Substitutions in a nanobody against a Pseudomonas DUF3077 domain-containing protein

Target, a DUF3077 domain-containing protein from Pseudomonas: MPPLSLPDRLPEPHSREDALVTLYSILQSATATAYENADNLTGLNRKVAMGVVHLIEMAQMWIDSVLEKQAIDLTD
Starting nanobody, the first parent: QVQLQESGGGLVQAGGSLRLSCAASGSSEPIKNWGWYRQAPGKQREFVAISVKKRPLYAGSVKGRFTISRDNAKNTVYLQMNSLEPEDTAVYYCNVFHGHKEYWGQGTQVTVSA

Every structure and binding effect described here is a computed estimate, not a measurement, and only experiments could confirm it.

Residues are counted sequentially along each chain, not by an antibody numbering scheme. The first mutant carries I50D and Y58W in CDR2 and F97Y in CDR3. In the parent, I50 lies against target residues V21 and Y24, Y58 has only a slight contact with target E17, and F97 packs against target Q28 and T31. How does the triple mutant compare?

Result: Predicted binding is reduced, so the parent stays. The model gives no reliable placement for any of the three new side chains. A likely contributor is D50, which puts a negative charge where an oily side chain had met V21 and Y24, but the three effects cannot be separated.

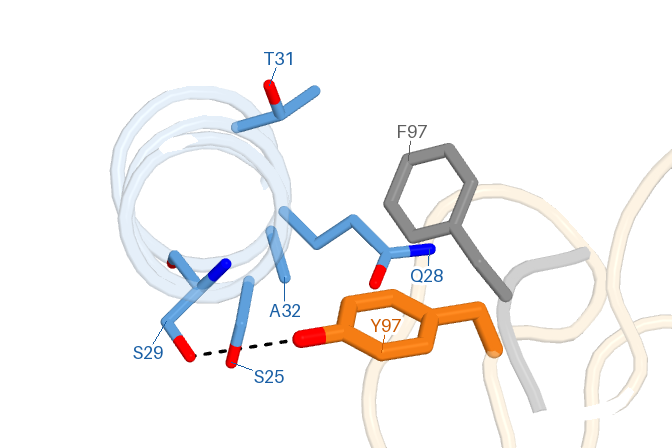
F97Y in close-up, with the old side chain gray, the new one orange, and target residues S25, Q28, S29, T31 and A32 blue. Here and below, any dashes link polar atoms that lie close in one sampled model; the discussion ignores those that don't recur across predictions.

The next mutant has a single CDR3 substitution, K101R. K101 makes only light contact with target A32 and Y35. Does exchanging one positively charged side chain for another matter?

Result: Computed binding is essentially unchanged, and the parent is kept. R101 forms a modelled salt bridge with target D39, yet this brings no predicted gain. Perhaps the new charge pair adds little because the positive charge was already there.

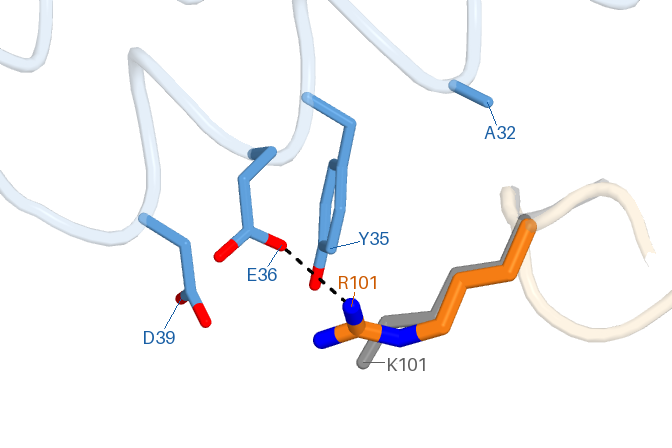
K101R in close-up, with target residues A32, Y35, E36 and D39.

Now take two CDR2 substitutions together, V52R and L57P. V52 packs against target Y24, and L57 against target A71. What does the pair do?

Result: This mutant comes out ahead in the prediction and becomes the new parent. R52 forms a salt bridge with target D64 and rests on L67, while P57 moves to E17 and V21. Elsewhere, the binder's Y37 gains a hydrogen bond to target S25. The new charge pairing at R52 plausibly helps, but the test does not divide the credit between the two substitutions.

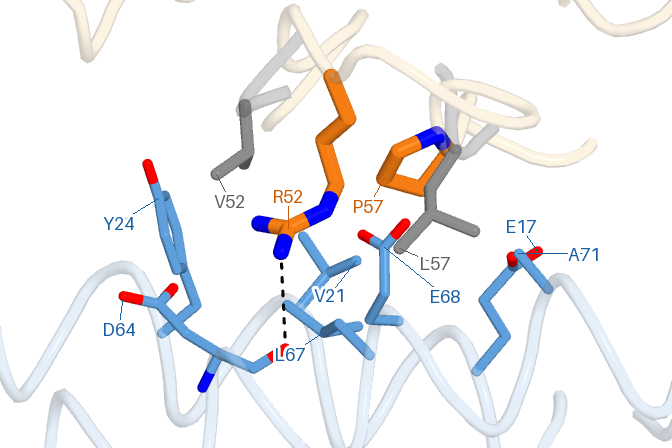
L57P and V52R in close-up, with target residues E17, V21, Y24, D64, L67, E68 and A71.

With R52 and P57 in place, consider I50F alone. I50, in CDR2, still packs against target V21 and Y24. Is a larger, aromatic side chain a good exchange here?

Result: The mutant ranks lower, and the parent stands. F50 keeps Y24 but loses V21. R52 also loses its packing on L67, and P57 its packing on E17, although F97 picks up A32. The added bulk may disturb the neighboring contacts.

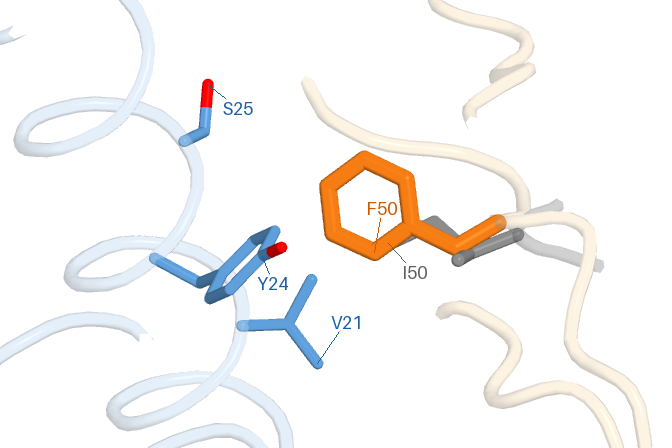
I50F in close-up, with target residues V21, Y24 and S25.

Next comes F97T in CDR3. In this parent, F97 packs against target Q28, T31 and Q60. What follows when the aromatic ring gives way to a small, polar side chain?

Result: The substitution is predicted to diminish binding by a wide margin, so it is not carried forward. The model finds no dependable position for T97. Losing the large nonpolar surface of phenylalanine is a reasonable explanation.

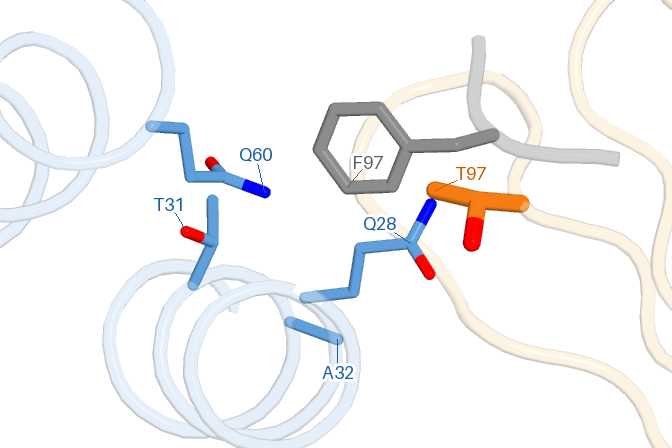
F97T in close-up, with target residues Q28, T31, A32 and Q60.

A little further along CDR3, H100 packs against target Y35 and hydrogen-bonds to target E57. The mutant carries H100R. Does a longer, more firmly charged side chain change the ranking?

Result: Predicted binding is improved, and H100R joins the parent. R100 keeps Y35, adds T31, and replaces the hydrogen bond to E57 with a salt bridge. Arginine's full positive charge suits the acidic E57, which probably outweighs the lost packing of R52 on L67.

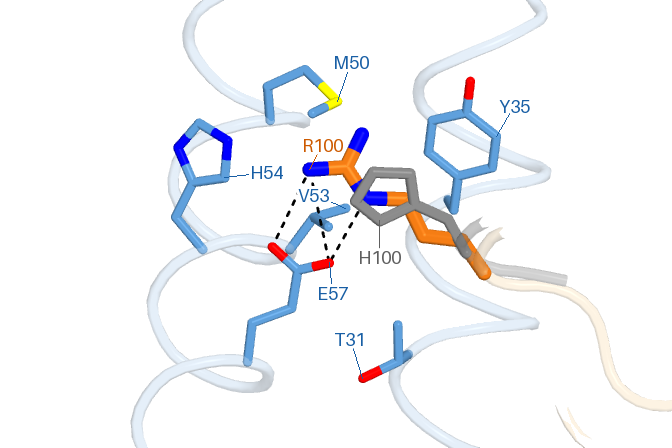
H100R in close-up, with target residues T31, Y35, M50, V53, H54 and E57.

Three substitutions now arrive together: I50V in CDR2, with R100V and K101Q in CDR3. In the parent, I50 packs on target V21 and Y24, R100 packs on T31 and Y35 and pairs with E57, and K101 lightly touches A32. How does this mutant fare?

Result: Computed binding goes down sharply, leaving the parent in place. None of the new side chains has a trustworthy modelled position. Valine cannot supply the charge that paired with E57, a likely part of the loss, though the other two changes may share in it.

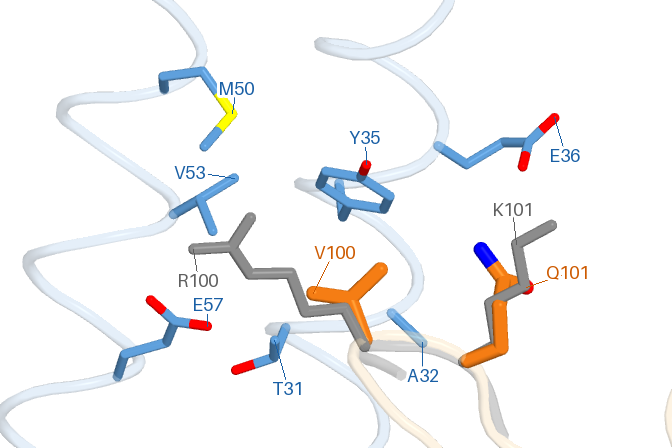
R100V and K101Q in close-up, the variant laid onto the earlier design's pose, with target residues T31, A32, Y35, E36, M50, V53 and E57.

I50F can be asked again, now beside R100. I50 still packs against target V21 and Y24. Does the changed CDR3 neighbor alter the answer?

Result: The mutant again falls behind in the prediction, and the parent is retained. F50 actually holds V21 and Y24 and adds S25. However, N33 loses its hydrogen bond to Y24, and R100 exchanges T31 for V53. The direct contacts of F50 do not explain the drop; the cost may lie in these surrounding shifts.

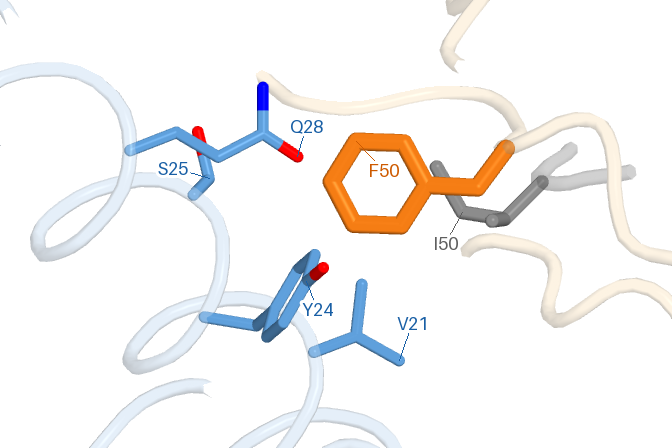
I50F in close-up, with target residues V21, Y24, S25 and Q28.

F97 comes up once more, this time as F97L. The parent's phenylalanine packs on target Q28 and T31. Can a nonpolar side chain without a ring do the same work?

Result: Predicted binding is strongly reduced, so F97 remains. L97 keeps Q28 but not T31. The N33 hydrogen bond to Y24 and the R100 packing on T31 also vanish, despite new contacts from R45 to M1 and from N95 to Q28. Leucine is oily but not aromatic, so greasiness alone seems insufficient here.

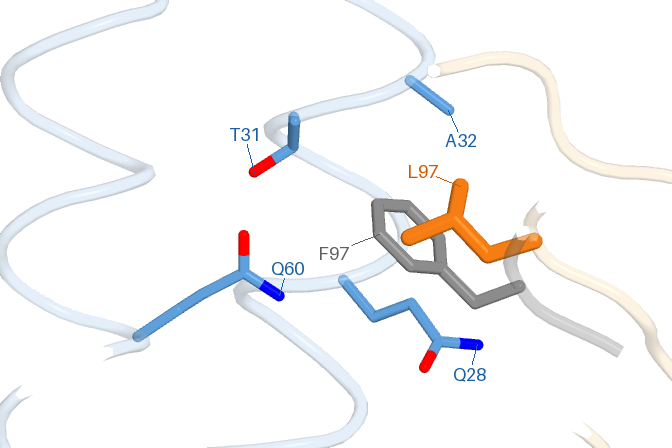
F97L in close-up, with target residues Q28, T31, A32 and Q60.

The following mutant pairs R52Y in CDR2 with K101H in CDR3. R52 forms salt bridges with target D64 and E68; K101 has a slight contact with A32. Can tyrosine's polar ring stand in for the arginine?

Result: The double mutant ranks lower and is set aside. Y52 hydrogen-bonds to D64, including its backbone, and packs on D64 and L67, while H101 packs on Y35. K53 takes up salt bridges with D64 and E68, but I50 loses Y24, R55 loses L74 and P57 loses E17. Y52 lacks arginine's positive charge, which may matter beside two acids, though H101 could also contribute.

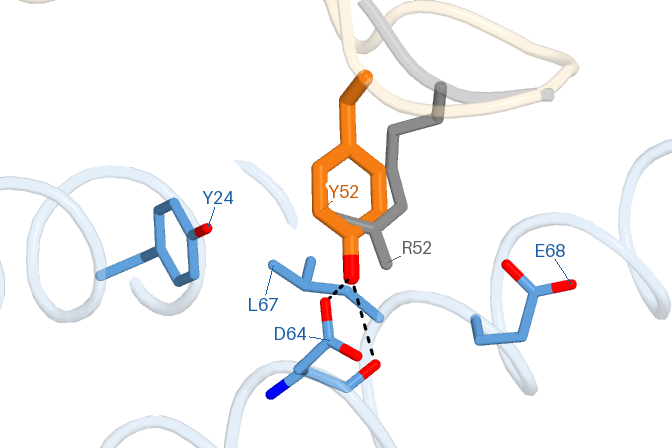
R52Y in close-up, with target residues Y24, D64, L67 and E68.

Here R55P and P57Y alter CDR2 while K101Q alters CDR3. R55 packs on target A71 and L74, P57 on E17 and V21, and K101 grazes A32. What is the combined effect?

Result: Computed binding drops a long way, and the parent holds. P55 keeps only A71. Y57 retains E17 and V21 and adds L67, and Q101 packs on Y35. Meanwhile N33 and I50 lose their contacts with Y24, and R52 loses its salt bridge with E68. Several contacts fail at once, so no single substitution can be blamed.

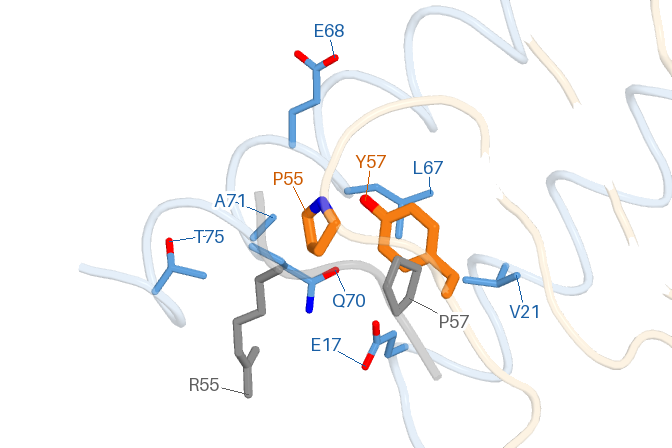
P57Y and R55P in close-up, with target residues E17, V21, L67, E68, Q70, A71 and T75.

Two larger aromatics enter CDR3 in the next mutant, F97W and K101Y. F97 packs on target Q28 and T31, and K101 barely reaches A32. Does more ring surface serve this site?

Result: The pair is predicted to diminish binding severely, and neither substitution is kept. Both new side chains lack a reliable modelled placement. Tryptophan may be too bulky for the space phenylalanine fills, but K101Y was changed alongside it.

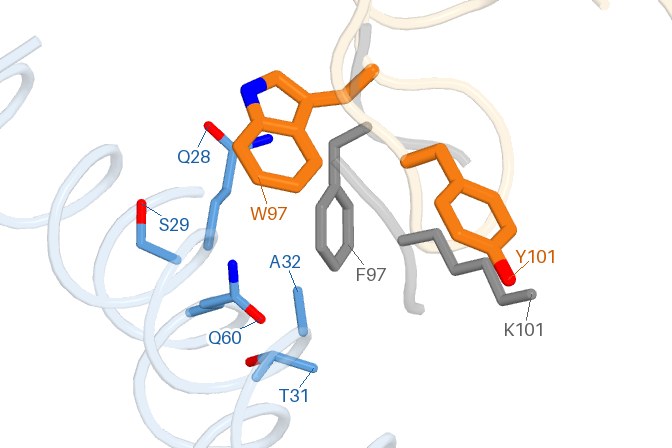
F97W and K101Y in close-up, with target residues Q28, S29, T31, A32 and Q60.

Now I50Y and Y58F are made together in CDR2. I50 packs on target V21 and Y24; Y58 lightly touches E17 and D18. What does this exchange of side chains bring?

Result: The mutant comes out far behind in the prediction, and the parent continues. Y50 keeps Y24 but loses V21, and F58 retains only a faint contact with D18. R45 and W104 gain M1, while N33 loses its hydrogen bond to Y24, Y37 its packing on S25 and P57 its packing on E17. Tyrosine's extra size and polarity may suit position 50 poorly, with Y58F a possible contributor.

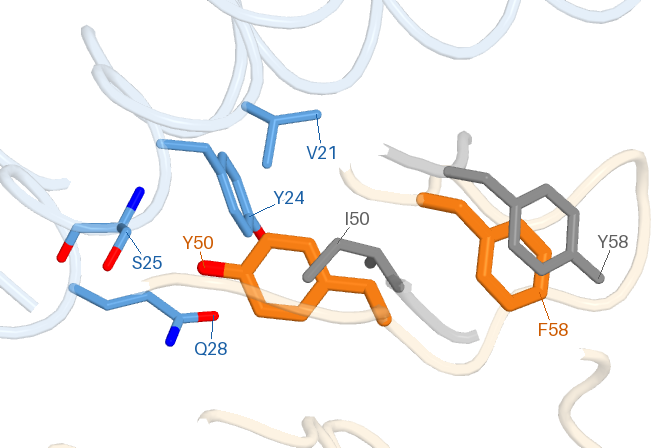
I50Y and Y58F in close-up, with target residues V21, Y24, S25 and Q28.

R55K is a conservative question in CDR2. The parent's R55 packs on target A71 and L74. Does lysine serve equally well?

Result: Predicted binding is about the same, so the parent is not replaced. K55 keeps A71 and exchanges L74 for T75. Both side chains are long and positively charged, which probably explains the tolerance.

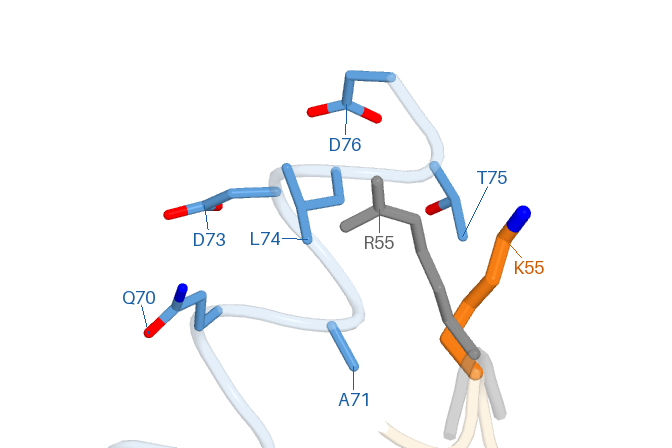
R55K in close-up, with target residues Q70, A71, D73, L74, T75 and D76.

The next mutant spans all three loops: N33I in CDR1, R55F in CDR2 and E102N in CDR3. N33 hydrogen-bonds to target Y24, R55 packs on A71 and L74, and E102 both hydrogen-bonds to and packs on S29. How well does the set hold up?

Result: It ranks much lower, and the parent is unchanged. I33 has only a weak contact with Y24, F55 packs on A71 and T75, and N102 lies loosely near Q28, S29 and A32. K53 gains salt bridges with D64 and E68, but R52 loses E68, I50 loses Y24 and P57 loses E17. Isoleucine cannot replace the polar N33 contact, one plausible cause among three.

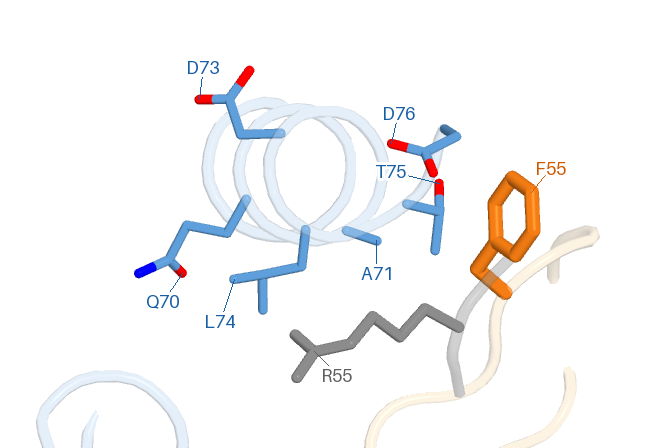
R55F in close-up, with target residues Q70, A71, D73, L74, T75 and D76.

Another triple mutant has R55H in CDR2 with N95S and F97L in CDR3. R55 packs on target A71 and L74, N95 lightly touches Q28, and F97 packs on Q28 and T31. What is the outcome?

Result: Predicted binding is reduced, and nothing is carried forward. H55 keeps A71 only, S95 still just grazes Q28, and L97 loses T31. R100 gains V53, but N33 loses its hydrogen bond to Y24 and Y37 its packing on S25. The missing aromatic ring at 97 likely contributes, as F97L alone also ranks below its parent.

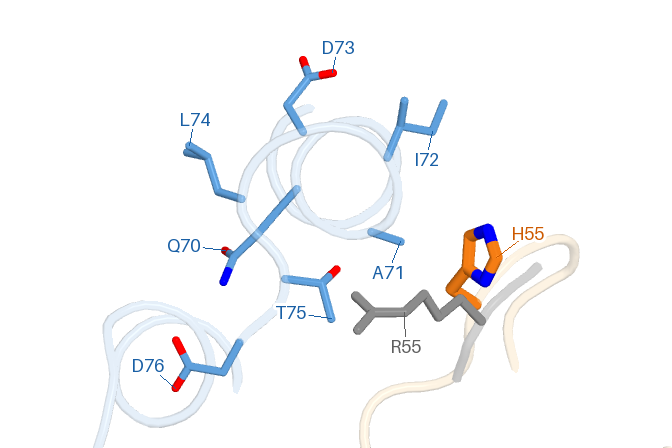
R55H in close-up, with target residues Q70, A71, I72, D73, L74, T75 and D76.

I50L and R55M in CDR2 are now joined by E102Y in CDR3. I50 packs on target V21 and Y24, R55 on A71 and L74, and E102 hydrogen-bonds to and packs on S29. Does this combination compete with the parent?

Result: Computed binding falls heavily, and the parent survives. No new side chain is placed with confidence, so the contacts offer no explanation, and the three contributions remain tangled.

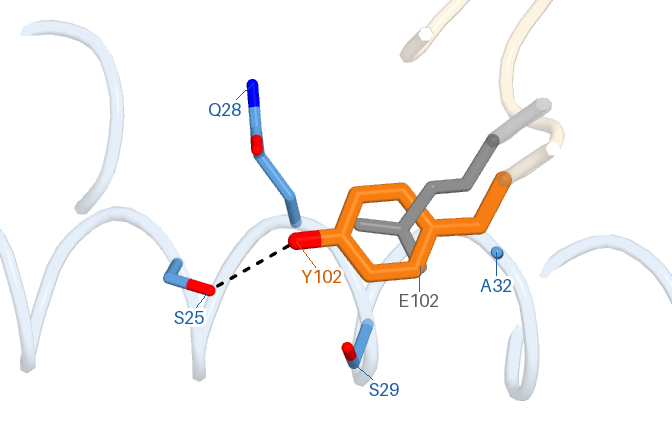
E102Y in close-up, with target residues S25, Q28, S29 and A32.

The next set is S28I in CDR1, P57L in CDR2 and G99D in CDR3. Neither S28 nor G99 has a lasting contact with the target, while P57 packs on target E17 and V21. P57L restores the leucine of the starting nanobody, but beside R52 and R100. What happens?

Result: This mutant is predicted to boost binding and becomes the parent. L57 packs on V21, Y24 and L67; I28 still has no stable target contact, and D99 only brushes Y35. N33 gains a hydrogen bond to Q28, and Q44 gains hydrogen bonds to S5, including its backbone. Y37 loses its hydrogen bond to S25, I50 its packing on V21 and R55 its packing on L74. Leucine's broader nonpolar contact may help, but the gain belongs to the set.

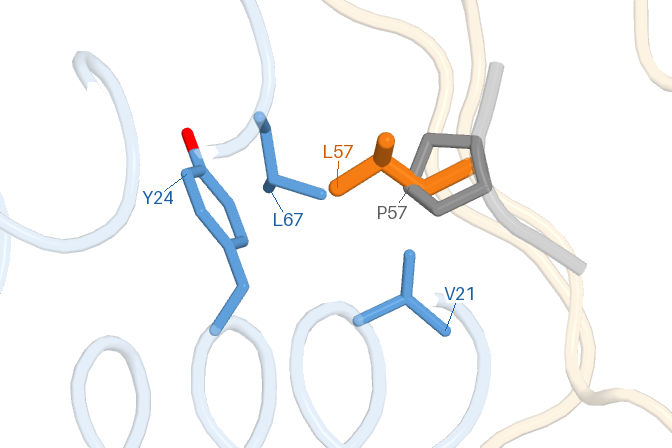
P57L in close-up, the old binder laid onto the new pose, with target residues V21, Y24 and L67.

K101R returns in this new setting, where K101 packs on target Y35. Is arginine more useful now?

Result: The ranking is practically unchanged, so K101 stays. R101 keeps Y35 and adds a salt bridge with D39. As before, the extra pairing yields no predicted advantage, perhaps because lysine already carries the same charge.

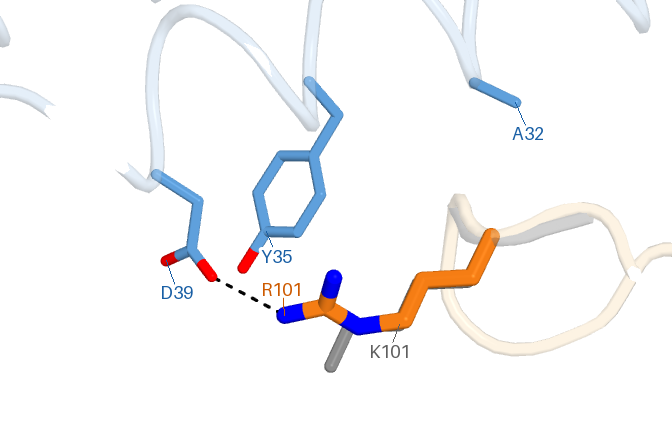
K101R in close-up, with target residues A32, Y35 and D39.

The best design overall is therefore the parent carrying S28I, V52R, G99D and H100R relative to the start, with L57 restored. It is predicted to bind far better than the starting nanobody, though its modelled interface earns only moderate confidence.

Final nanobody: QVQLQESGGGLVQAGGSLRLSCAASGSIEPIKNWGWYRQAPGKQREFVAISRKKRPLYAGSVKGRFTISRDNAKNTVYLQMNSLEPEDTAVYYCNVFHDRKEYWGQGTQVTVSA

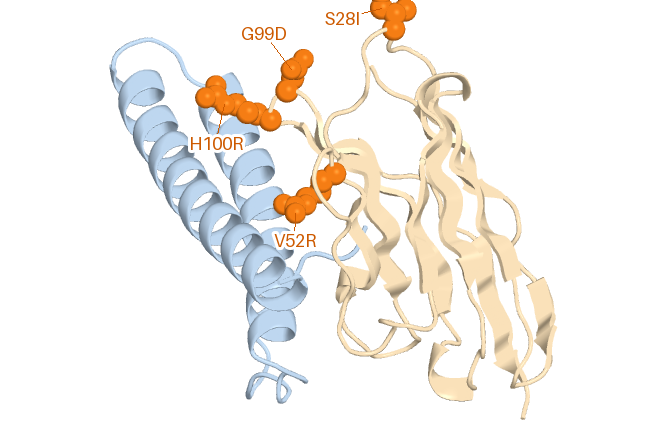
The whole final complex, with the target pale blue, the binder pale orange, and side chains that differ from the start shown as orange spheres.

What does this target want from a binder? The predictions favor positive charge facing its acidic residues. R100 meets E57, and H100R is the clearest favorable single substitution. R52 meets D64, though its arrival and its replacement were both tested alongside other changes. At position 55, arginine and lysine rank alike; proline, phenylalanine, histidine and methionine appear only in lower-ranking combinations.

They also favor keeping F97 against Q28, T31 and A32. Threonine and leucine each fail alone, while tyrosine and tryptophan were tried only in company, so being aromatic may not be enough. I50 is best left as isoleucine: phenylalanine ranks lower twice on its own, and every other replacement sits in a losing combination. L57 offers nonpolar contact with V21, Y24 and L67, but proline also appeared in a favorable pair, so the choice there depends on context.

Polar contacts from N33 to Y24 and Q28, and from E102 to S29, look worth preserving, though neither was tested alone. Position 101 accepts lysine or arginine equally. The main things to avoid are removing the ring at 97, enlarging position 50, and assuming that an added salt bridge, such as R101 with D39, must improve predicted binding.